# Fitting a helical minibinder to a Fis-like protein

A protein surface that mixes oily and charged side chains poses a double problem: a partner must shield the former from water without leaving the latter buried and unpaired. The target here, a putative Fis-like DNA-binding protein from Gammaproteobacteria, offered such a surface, with aliphatic and aromatic residues lying among acidic ones along its helices.

Target sequence: MKAQPASNGASLNQVVREVVRQYLDDMGSTPPDNLHAFILGEIERPLIATVLEHVGGNQSRAARILGITRATLRNRIQRYDLSG

Starting 93-residue minibinder: SEEEEKAEREFLLAVKLMLSGILMLPRVYNKAAAKKWEDEELRKEVEKKIKKLSKASSELAEAVISGKADIEEVEEMYEEVKEKGEEILEMIA

A model of the two together, with the target as the first chain:
Amino acid sequence: MKAQPASNGASLNQVVREVVRQYLDDMGSTPPDNLHAFILGEIERPLIATVLEHVGGNQSRAARILGITRATLRNRIQRYDLSG
Amino acid sequence: SEEEEKAEREFLLAVKLMLSGILMLPRVYNKAAAKKWEDEELRKEVEKKIKKLSKASSELAEAVISGKADIEEVEEMYEEVKEKGEEILEMIA
């Protein structure tokens, strides 16, 4: 994140909870499905892309920065179509 | 300070709008998947609009995460995501 929330992080926590609660309420009788994948996909895609740009495409270094294995990173690059 | 409080409020609003935009996609997608489609041309049109919603949602998320958009731009991008999502929800209803 470019800016830090104030205090102990309670305000950011409250925003996340409020938004997710609203989503679950909006689903009504429609079962929620794949929520984790949708949220992670939208956030993880720009995260990984930015780290790859930072290291000039070096996947070993990107994986270390991201704290994931190189195999996992390669899977995400393919999943998100980030090959370059 | 007043400047710091304003920046915090704008940050929290940007995060809220980004997350709300991100969550419009699974809301629309899962409701479309649950629908019993009898009009194939309508289903295909909805699928096209879902792809455009996905792109708009991703662009909003990128704008917030990169920090390149000011709060007014974020609000405009969110309104676009919201309008696209609501249109699809009406088509599915």
């Amino acid at each position: 994140m470019k800016a830090q929330p104030a205090s102990n992080g309670a305000s950011l926590n409250q925003v996340v909870r409020e938004v997710v609660r609203q989503y679950l309420d909006d689903m009504g009788s429609t079962p929620p499905d794949n929520l984790h994948a949708f949220i992670l996909g939208e956030i993880e895609r720009p995260l990984i892309a930015t780290v790859l740009e930072h290291v000039g495409g070096n996947q070993s270094r990107a994986a270390r920065i991201l704290g994931i294995t190189r195999a996992t990173l390669r899977n995400r690059i393919q999943r998100y179509d980030l090959s370059g | 300070s007043e400047e710091e409080e304003k920046a915090e409020r704008e940050f929290l609003l940007a995060v809220k709008l980004m997350l709300s935009g991100i969550l419009m996609l699974p809301r629309v997608y899962n409701k479309a998947a649950a629908k019993k489609w009898e009009d194939e041309e309508l289903r295909k049109e909805v699928e096209k609009k879902i792809k455009k919603l996905s792109k708009a949602s991703s662009e909003l998320a990128e704008a917030v995460i990169s920090g390149k958009a000011d709060i007014e731009e974020v609000e405009e991008m969110y309104e676009e995501v919201k309008e696209k999502g609501e249109e699809i929800l009406e088509m599915i209803a």

All structures and binding outcomes below came from prediction, and none was measured.

In the starting model, the binder's first helix lay along the target from S11 to E42, while its second helix reached target E42 and P46. Each variant was made from, and compared with, the best design up to that point, called the working design. Substitutions always refer to the binder.

## 1. S20P/S58P

Binder S20, in the first helix, only grazed target V19, while S58, in the second, hydrogen-bonded to target E42. Predicted affinity diminished relative to the working design.

The variant could not be placed reliably on the target. Proline lacks the amide hydrogen that a helix uses for backbone bonding, so either substitution may have distorted its helix.

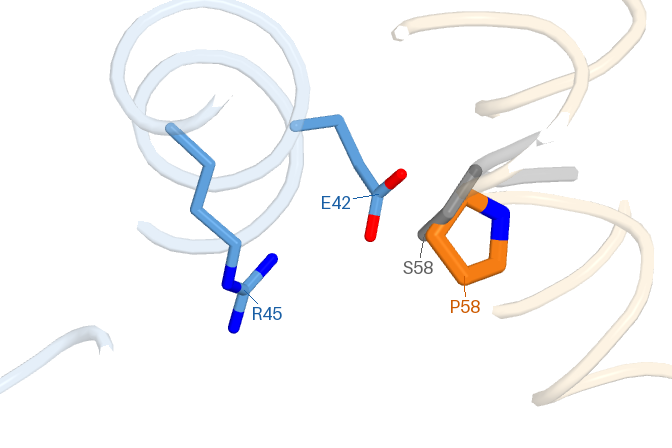
S58P near target E42 and R45, with the old side chain in gray, the new one in orange and target residues in blue. Here and below, any dashes link polar atoms that lie close in one sampled model; the text follows the consensus of the predictions, so the two can differ.

## 2. I22K/L23Y

Midway along the first helix, binder I22 rested against target I39 and E42, and L23 nestled among target V19, V20, Y23 and I39. Versus the working design, the variant was predicted to bind far worse.

No dependable complex emerged. A charge and a bulky phenol had entered a largely hydrocarbon patch together, and either could have disrupted it.

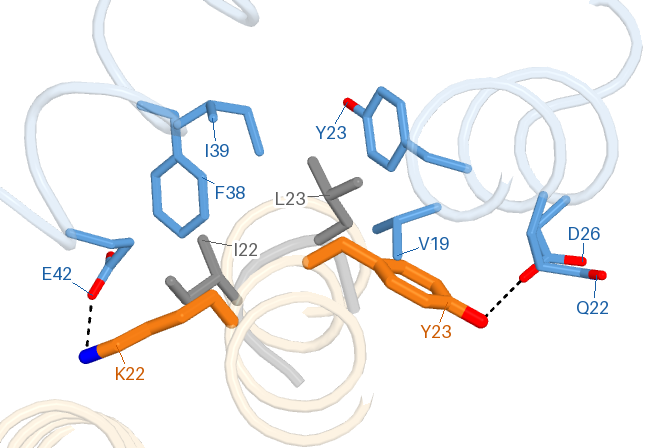
L23Y and I22K among target V19, Y23, F38, I39 and E42.

## 3. M18I/R27T

Binder M18 had no consistent target contact, whereas R27 lay along target Y23, D26 and M27 and formed a salt bridge with that aspartate. Modelled binding after M18I/R27T was worse than that of the working design.

The binding geometry became uncertain. Both new residues branch at the β-carbon, which helices tolerate less well, and threonine has little reach, but their effects could not be separated.

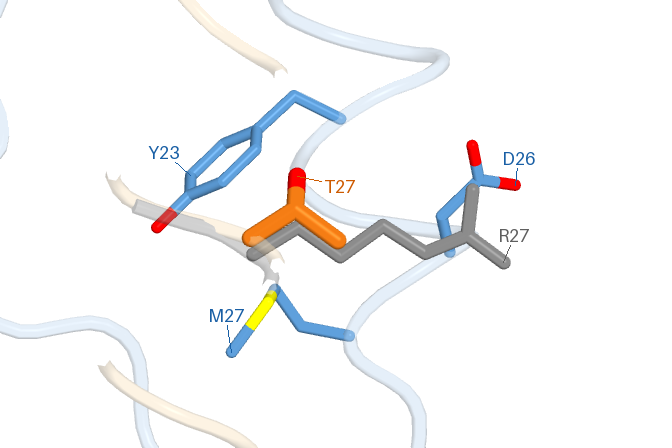
R27T beside target Y23, D26 and M27.

## 4. F11V

Binder F11, early in the first helix, did not engage the target consistently. The working design's predicted affinity was essentially retained.

Valine made no lasting contact either, suggesting that the ring mattered little to recognition. Elsewhere, binder K68 gained a salt bridge to target E53, and binder N30 lost its packing against target D33.

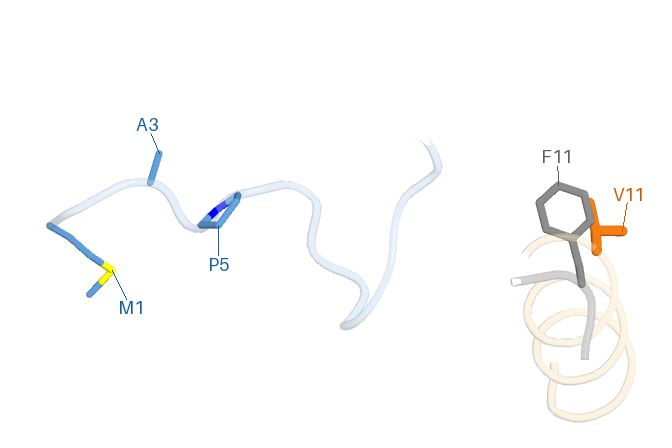
F11V with target M1, A3 and P5.

## 5. I22K

This variant changed only binder I22, the neighbor of target I39 and E42. Against the working design, it was predicted to bind worse.

No trustworthy arrangement was found. Although lysine might in principle pair with target E42, branched hydrocarbon against target I39 was apparently worth more. The larger loss in variant 2 suggested that L23Y had done additional harm there.

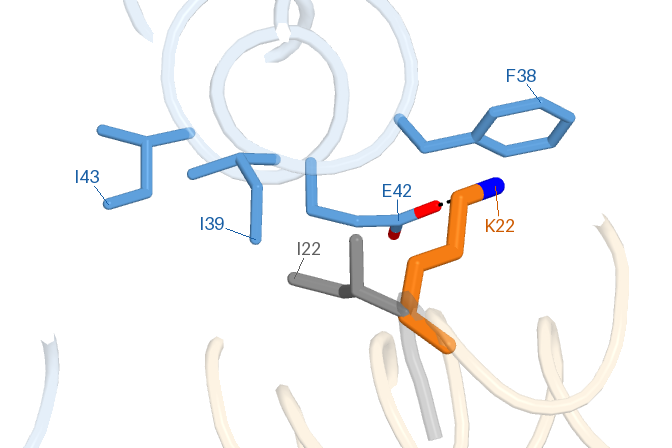
I22K near target F38, I39, E42 and I43.

## 6. K6E

Binder K6 sat near the start of the first helix, without a regular partner on the target. Computed binding after this charge reversal was on par with that of the working design.

Glutamate also stayed clear of the target, which probably explained why the sign of the charge mattered so little.

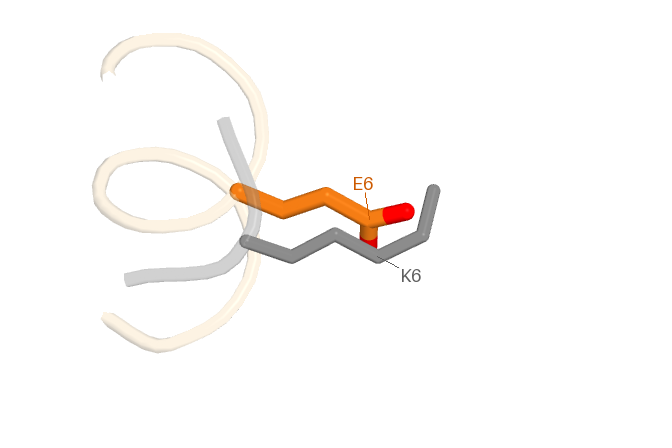
K6E, with no target residue close enough to be drawn.

## 7. L12E/K31I

Binder L12 touched target S11, L12 and V15. At the other end of the helix, binder K31 lay against target T30 and hydrogen-bonded to it and to the backbone of target M27. Predicted affinity fell below that of the working design.

The glutamate touched and hydrogen-bonded to target S11 but lost the leucine's hydrophobic partners. The isoleucine still met target T30, without hydrogen bonds, and binder L23 lost contact with target V20. Uncovering hydrophobic surface was a plausible cost, although neither substitution was tested alone.

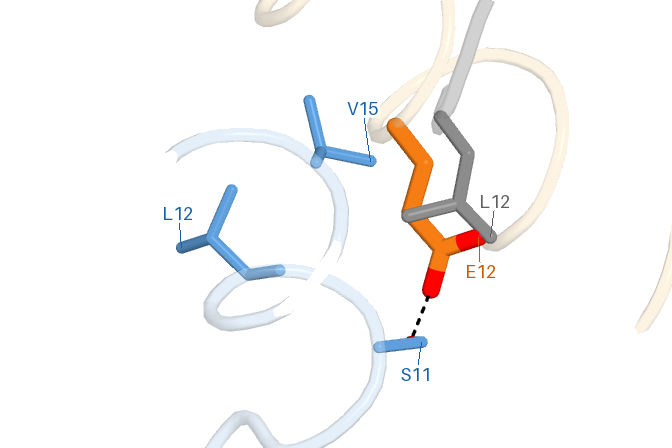
L12E beside target S11, L12 and V15.

## 8. L12A/L23K

Binder L12 covered target S11, L12 and V15, and binder L23 met target V19, V20, Y23 and I39. Compared with the working design, the variant was expected to bind far worse.

The prediction gave no credible docking. Alanine removed hydrocarbon from one patch while lysine brought charge into another, so both probably lost favorable burial.

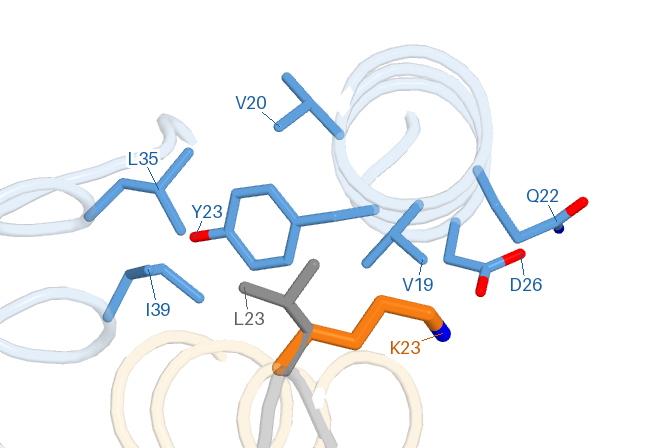
L23K among target V19, V20, Y23, L35 and I39.

## 9. E8D/L19Y

Binder E8 had no persistent target contact, while L19, in the same helix, sat against target V16 and V19. Predicted binding after E8D/L19Y was weaker than that of the working design.

The binder's position was poorly defined. A rigid phenol may have fitted badly against the valines, though aspartate, a poorer helix former than glutamate, could also have contributed.

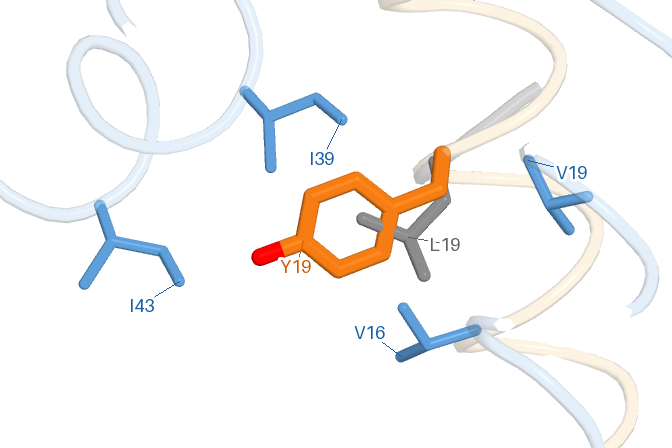
L19Y near target V16, V19, I39 and I43.

## 10. R27M

Binder R27 combined a salt bridge to target D26 with packing against target Y23, D26 and M27. Modelled affinity stayed at about the working design's level.

Methionine kept the same neighbors without the salt bridge, and binder N30 no longer leaned on target D33. Arginine's hydrocarbon stem thus seemed more useful than its charge, perhaps because water competes for an exposed ion pair.

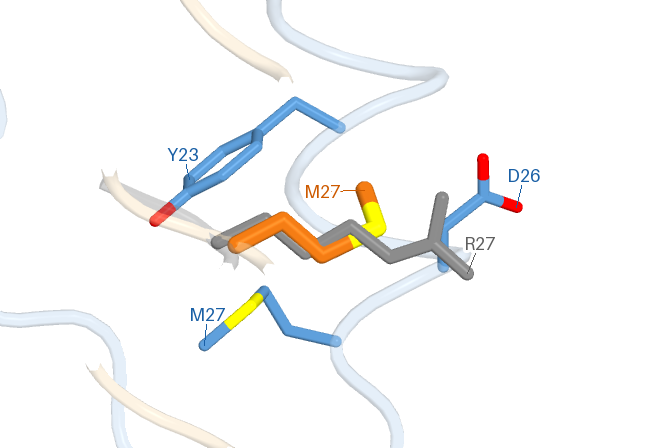
R27M against target Y23, D26 and M27.

## 11. E8L

Binder E8, near the edge of the site, had no stable partner on the target. Versus the working design, E8L was predicted to bind about equally well.

Leucine found no partner either, so its added hydrocarbon presumably went unused. Binder L12 picked up target A10, while binder L23 and N30 lost packing against target V20 and D33, respectively.

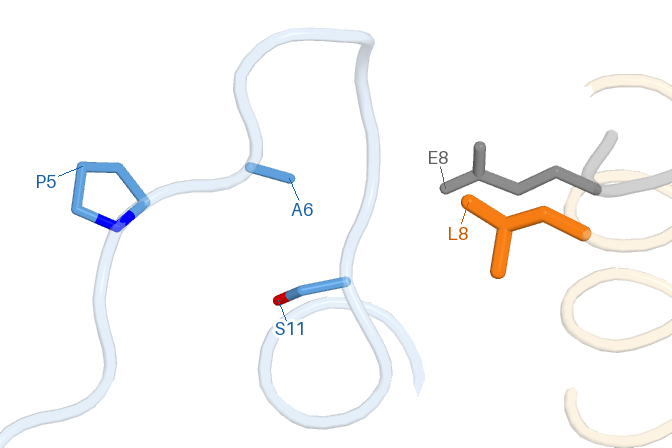
E8L near target P5, A6 and S11.

## 12. V15D/K31N

Binder V15 touched target L12, and binder K31 hydrogen-bonded to target T30 and the backbone of target M27. Computed binding after V15D/K31N was poorer than that of the working design.

The complex could not be modelled with confidence. A carboxylate facing leucine would shed water without gaining a polar partner, a likely penalty, although the shorter side chain at 31 may have shared responsibility.

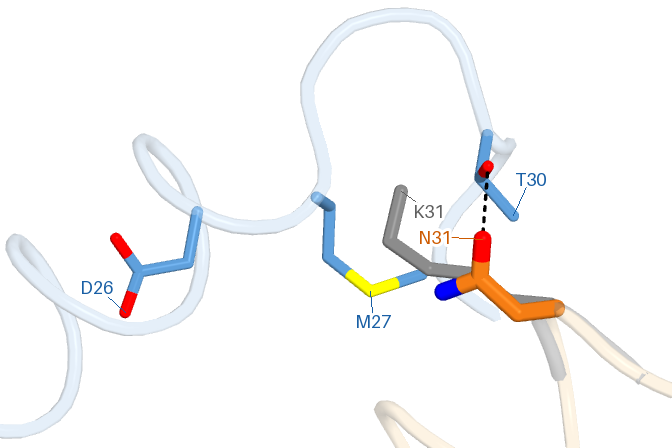
K31N beside target D26, M27 and T30.

## 13. E62Y

Binder E62, in the second helix, only brushed target P46. Predicted affinity improved greatly, and this variant became the working design.

Tyrosine settled against target P46 and hydrogen-bonded to target E53. Both parts of the side chain seemed to suit the site: aromatic faces pair well with proline rings, and the hydroxyl could donate to a carboxylate that glutamate would tend to repel.

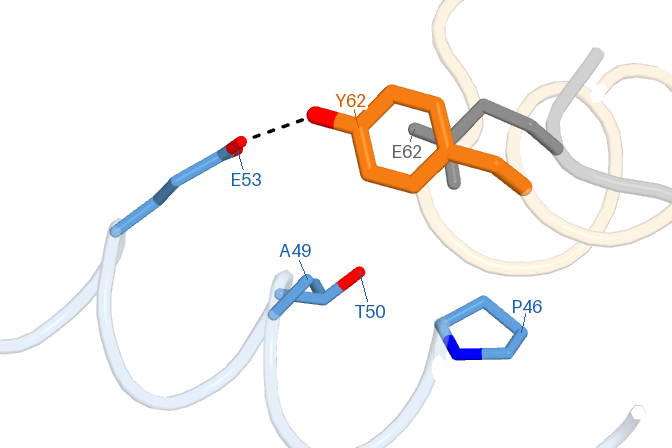
E62Y with target P46, A49, T50 and E53.

## 14. L25F/K31V

Binder L25 leaned on target F38, while binder K31 touched and hydrogen-bonded to target M27 and T30. Relative to the working design, now carrying Y62, the variant was predicted to bind about as well.

Phenylalanine kept the contact with target F38, valine scarcely reached target T30, and binder K16 gained contact with target V19. Unless the changes offset each other, the lysine's hydrogen bonds were dispensable, pointing toward L12E and V15D as the main costs in variants 7 and 12.

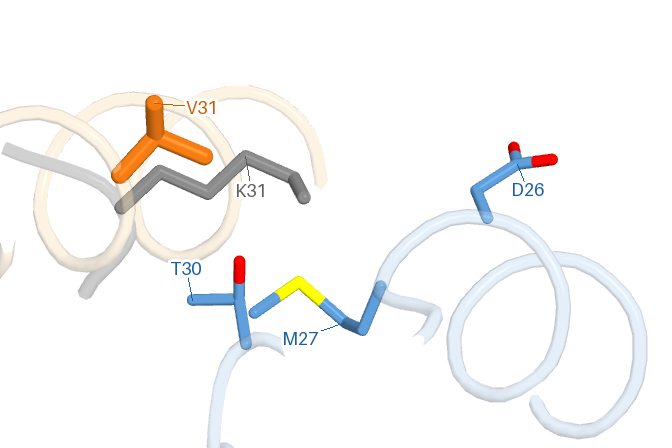
K31V near target D26, M27 and T30.

## 15. L19P

Binder L19 lay against target V16 and V19 from the middle of the first helix. Modelled binding after L19P was far worse than that of the working design.

No reliable bound structure was obtained. Proline probably both removed leucine's hydrophobic reach and disturbed the helix that presented most of the interface.

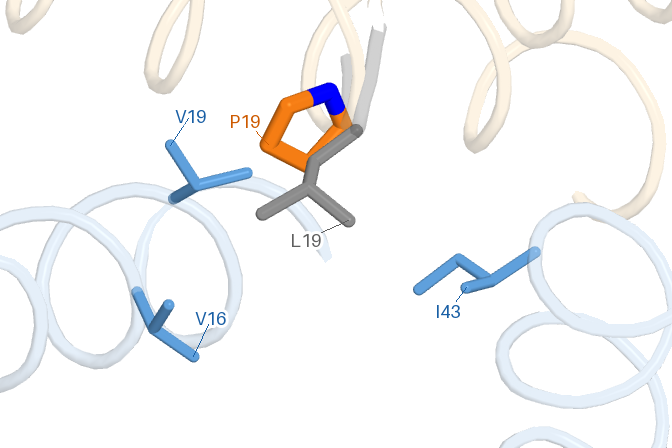
L19P near target V16, V19 and I43.

## 16. P26L/Y29K

Binder P26 touched target Y23 and F38. Binder Y29, a turn further on, had initially met target F38 but had no consistent contact in the working design. Predicted affinity rose greatly, and both substitutions were carried forward.

Leucine retained the proline's partners and also reached target L35, while lysine lay against target F38. Binder N30 gained a hydrogen bond to target Y23. In the second helix, S58 lost its bond to target E42 and I65 its contact with target I43. Fuller hydrophobic burial and a more regular helix were plausible explanations, but neither substitution could be credited alone.

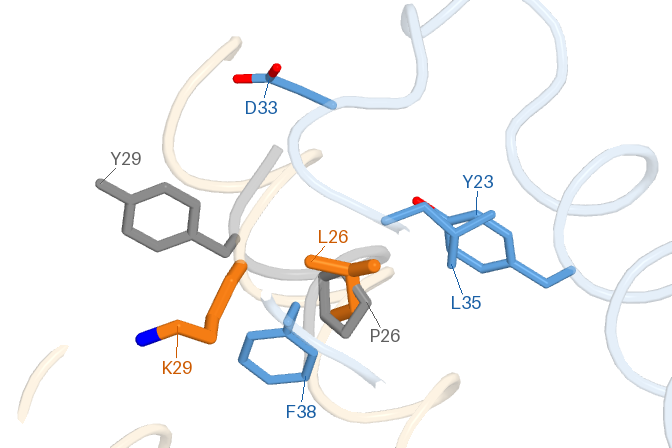
P26L and Y29K with target Y23, D33, L35 and F38.

## 17. L19R/I22Y

Binder L19 covered target V16 and V19, and binder I22 now met target F38, I39 and E42. Versus the updated working design, the variant was predicted to bind far worse.

Its placement was uncertain. Burying a guanidinium against valines would be costly, and tyrosine may have been too large for the isoleucine's space.

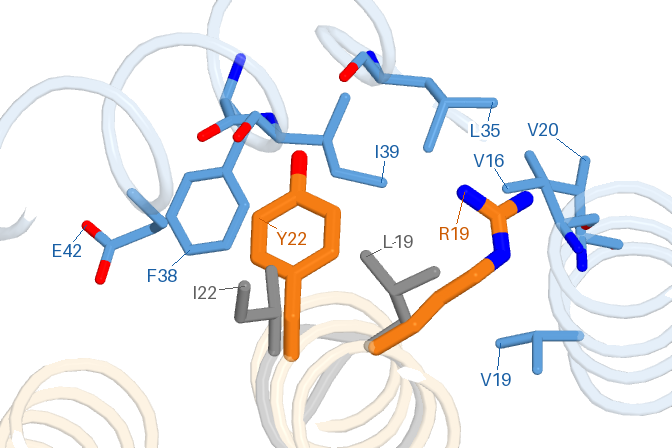
I22Y and L19R, laid onto the earlier design's pose, near target V16, V19, F38, I39 and E42.

## 18. R27I

Binder R27 still lay along target Y23, D26 and M27, forming a salt bridge with the aspartate. Expected binding after R27I was comparable to that of the working design.

Isoleucine preserved the packing without the ion pair, while binder L23 lost touch with target V20. As with methionine, sufficient hydrocarbon seemed to serve. β-Branching here was therefore an unlikely explanation for variant 3, leaving threonine's small, polar side chain or M18I as candidates.

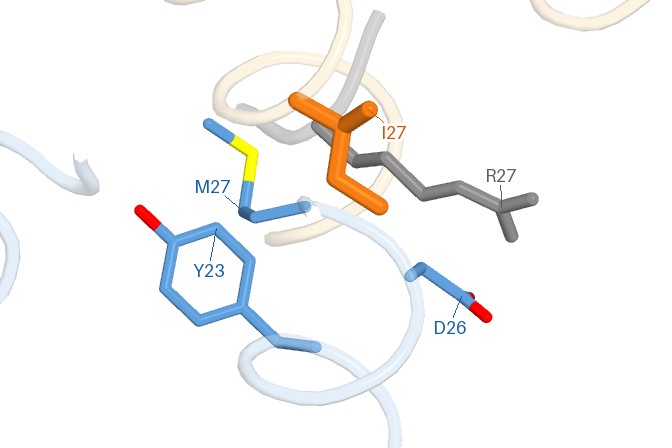
R27I against target Y23, D26 and M27.

## 19. I22Y/I65Y

Binder I22 contacted target F38, I39 and E42, while I65, in the second helix, touched target P46. Predicted affinity dropped far below that of the working design.

Tyrosine at 22 kept only target E42. Tyrosine at 65 still met target P46, but binder Y62 lost that contact, perhaps through crowding. Binder K29 also left target F38, and binder S58 lost a hydrogen bond to target R45. The larger rings may have displaced both helices, though their separate shares were unresolved.

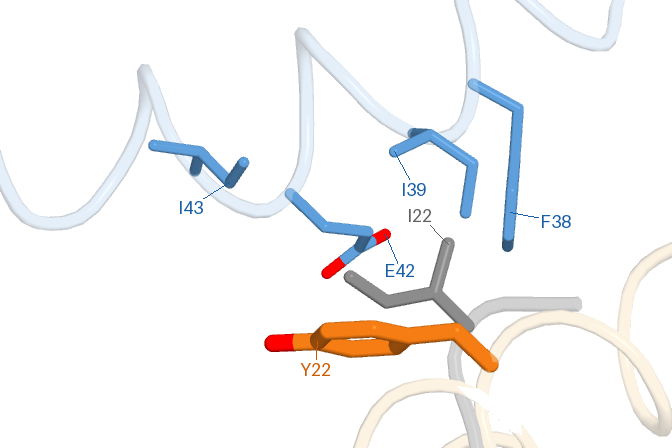
I22Y beside target F38, I39, E42 and I43.

## What the predictions favored

The best design overall was variant 16, combining P26L/Y29K with E62Y. Its interface was modelled with confidence, and it was predicted to bind far better than the starting design.

Final sequence: SEEEEKAEREFLLAVKLMLSGILMLLRVKNKAAAKKWEDEELRKEVEKKIKKLSKASSELAYAVISGKADIEEVEEMYEEVKEKGEEILEMIA

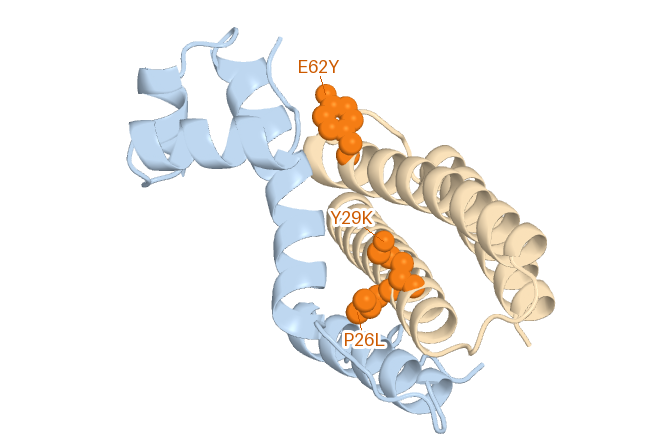
The whole final complex, with the target in pale blue, the binder in pale orange and side chains that differ from the start as orange spheres.

The predictions favored an unbroken aliphatic stripe on the binder's first helix. Binder L12 and V15 covered the area around target L12, while binder L19, I22 and L23 covered target V16, V19, V20, Y23, F38 and I39. Leucine at 26, reaching target L35, was favored together with lysine at 29 against target F38. On the second helix, the clearest single gain came from tyrosine at 62, which paired its ring with target P46 and its hydroxyl with target E53.

The margins were more permissive. Binder position 27 accepted arginine, methionine or isoleucine, positions 25 and 31 jointly accepted phenylalanine and valine, and positions 6, 8 and 11 each tolerated a change. The predictions argued against prolines in the contacting helices, charges within the hydrophobic stripe, and tyrosine in place of the aliphatic residues at 19, 22 or 23, although much of that evidence came from paired substitutions.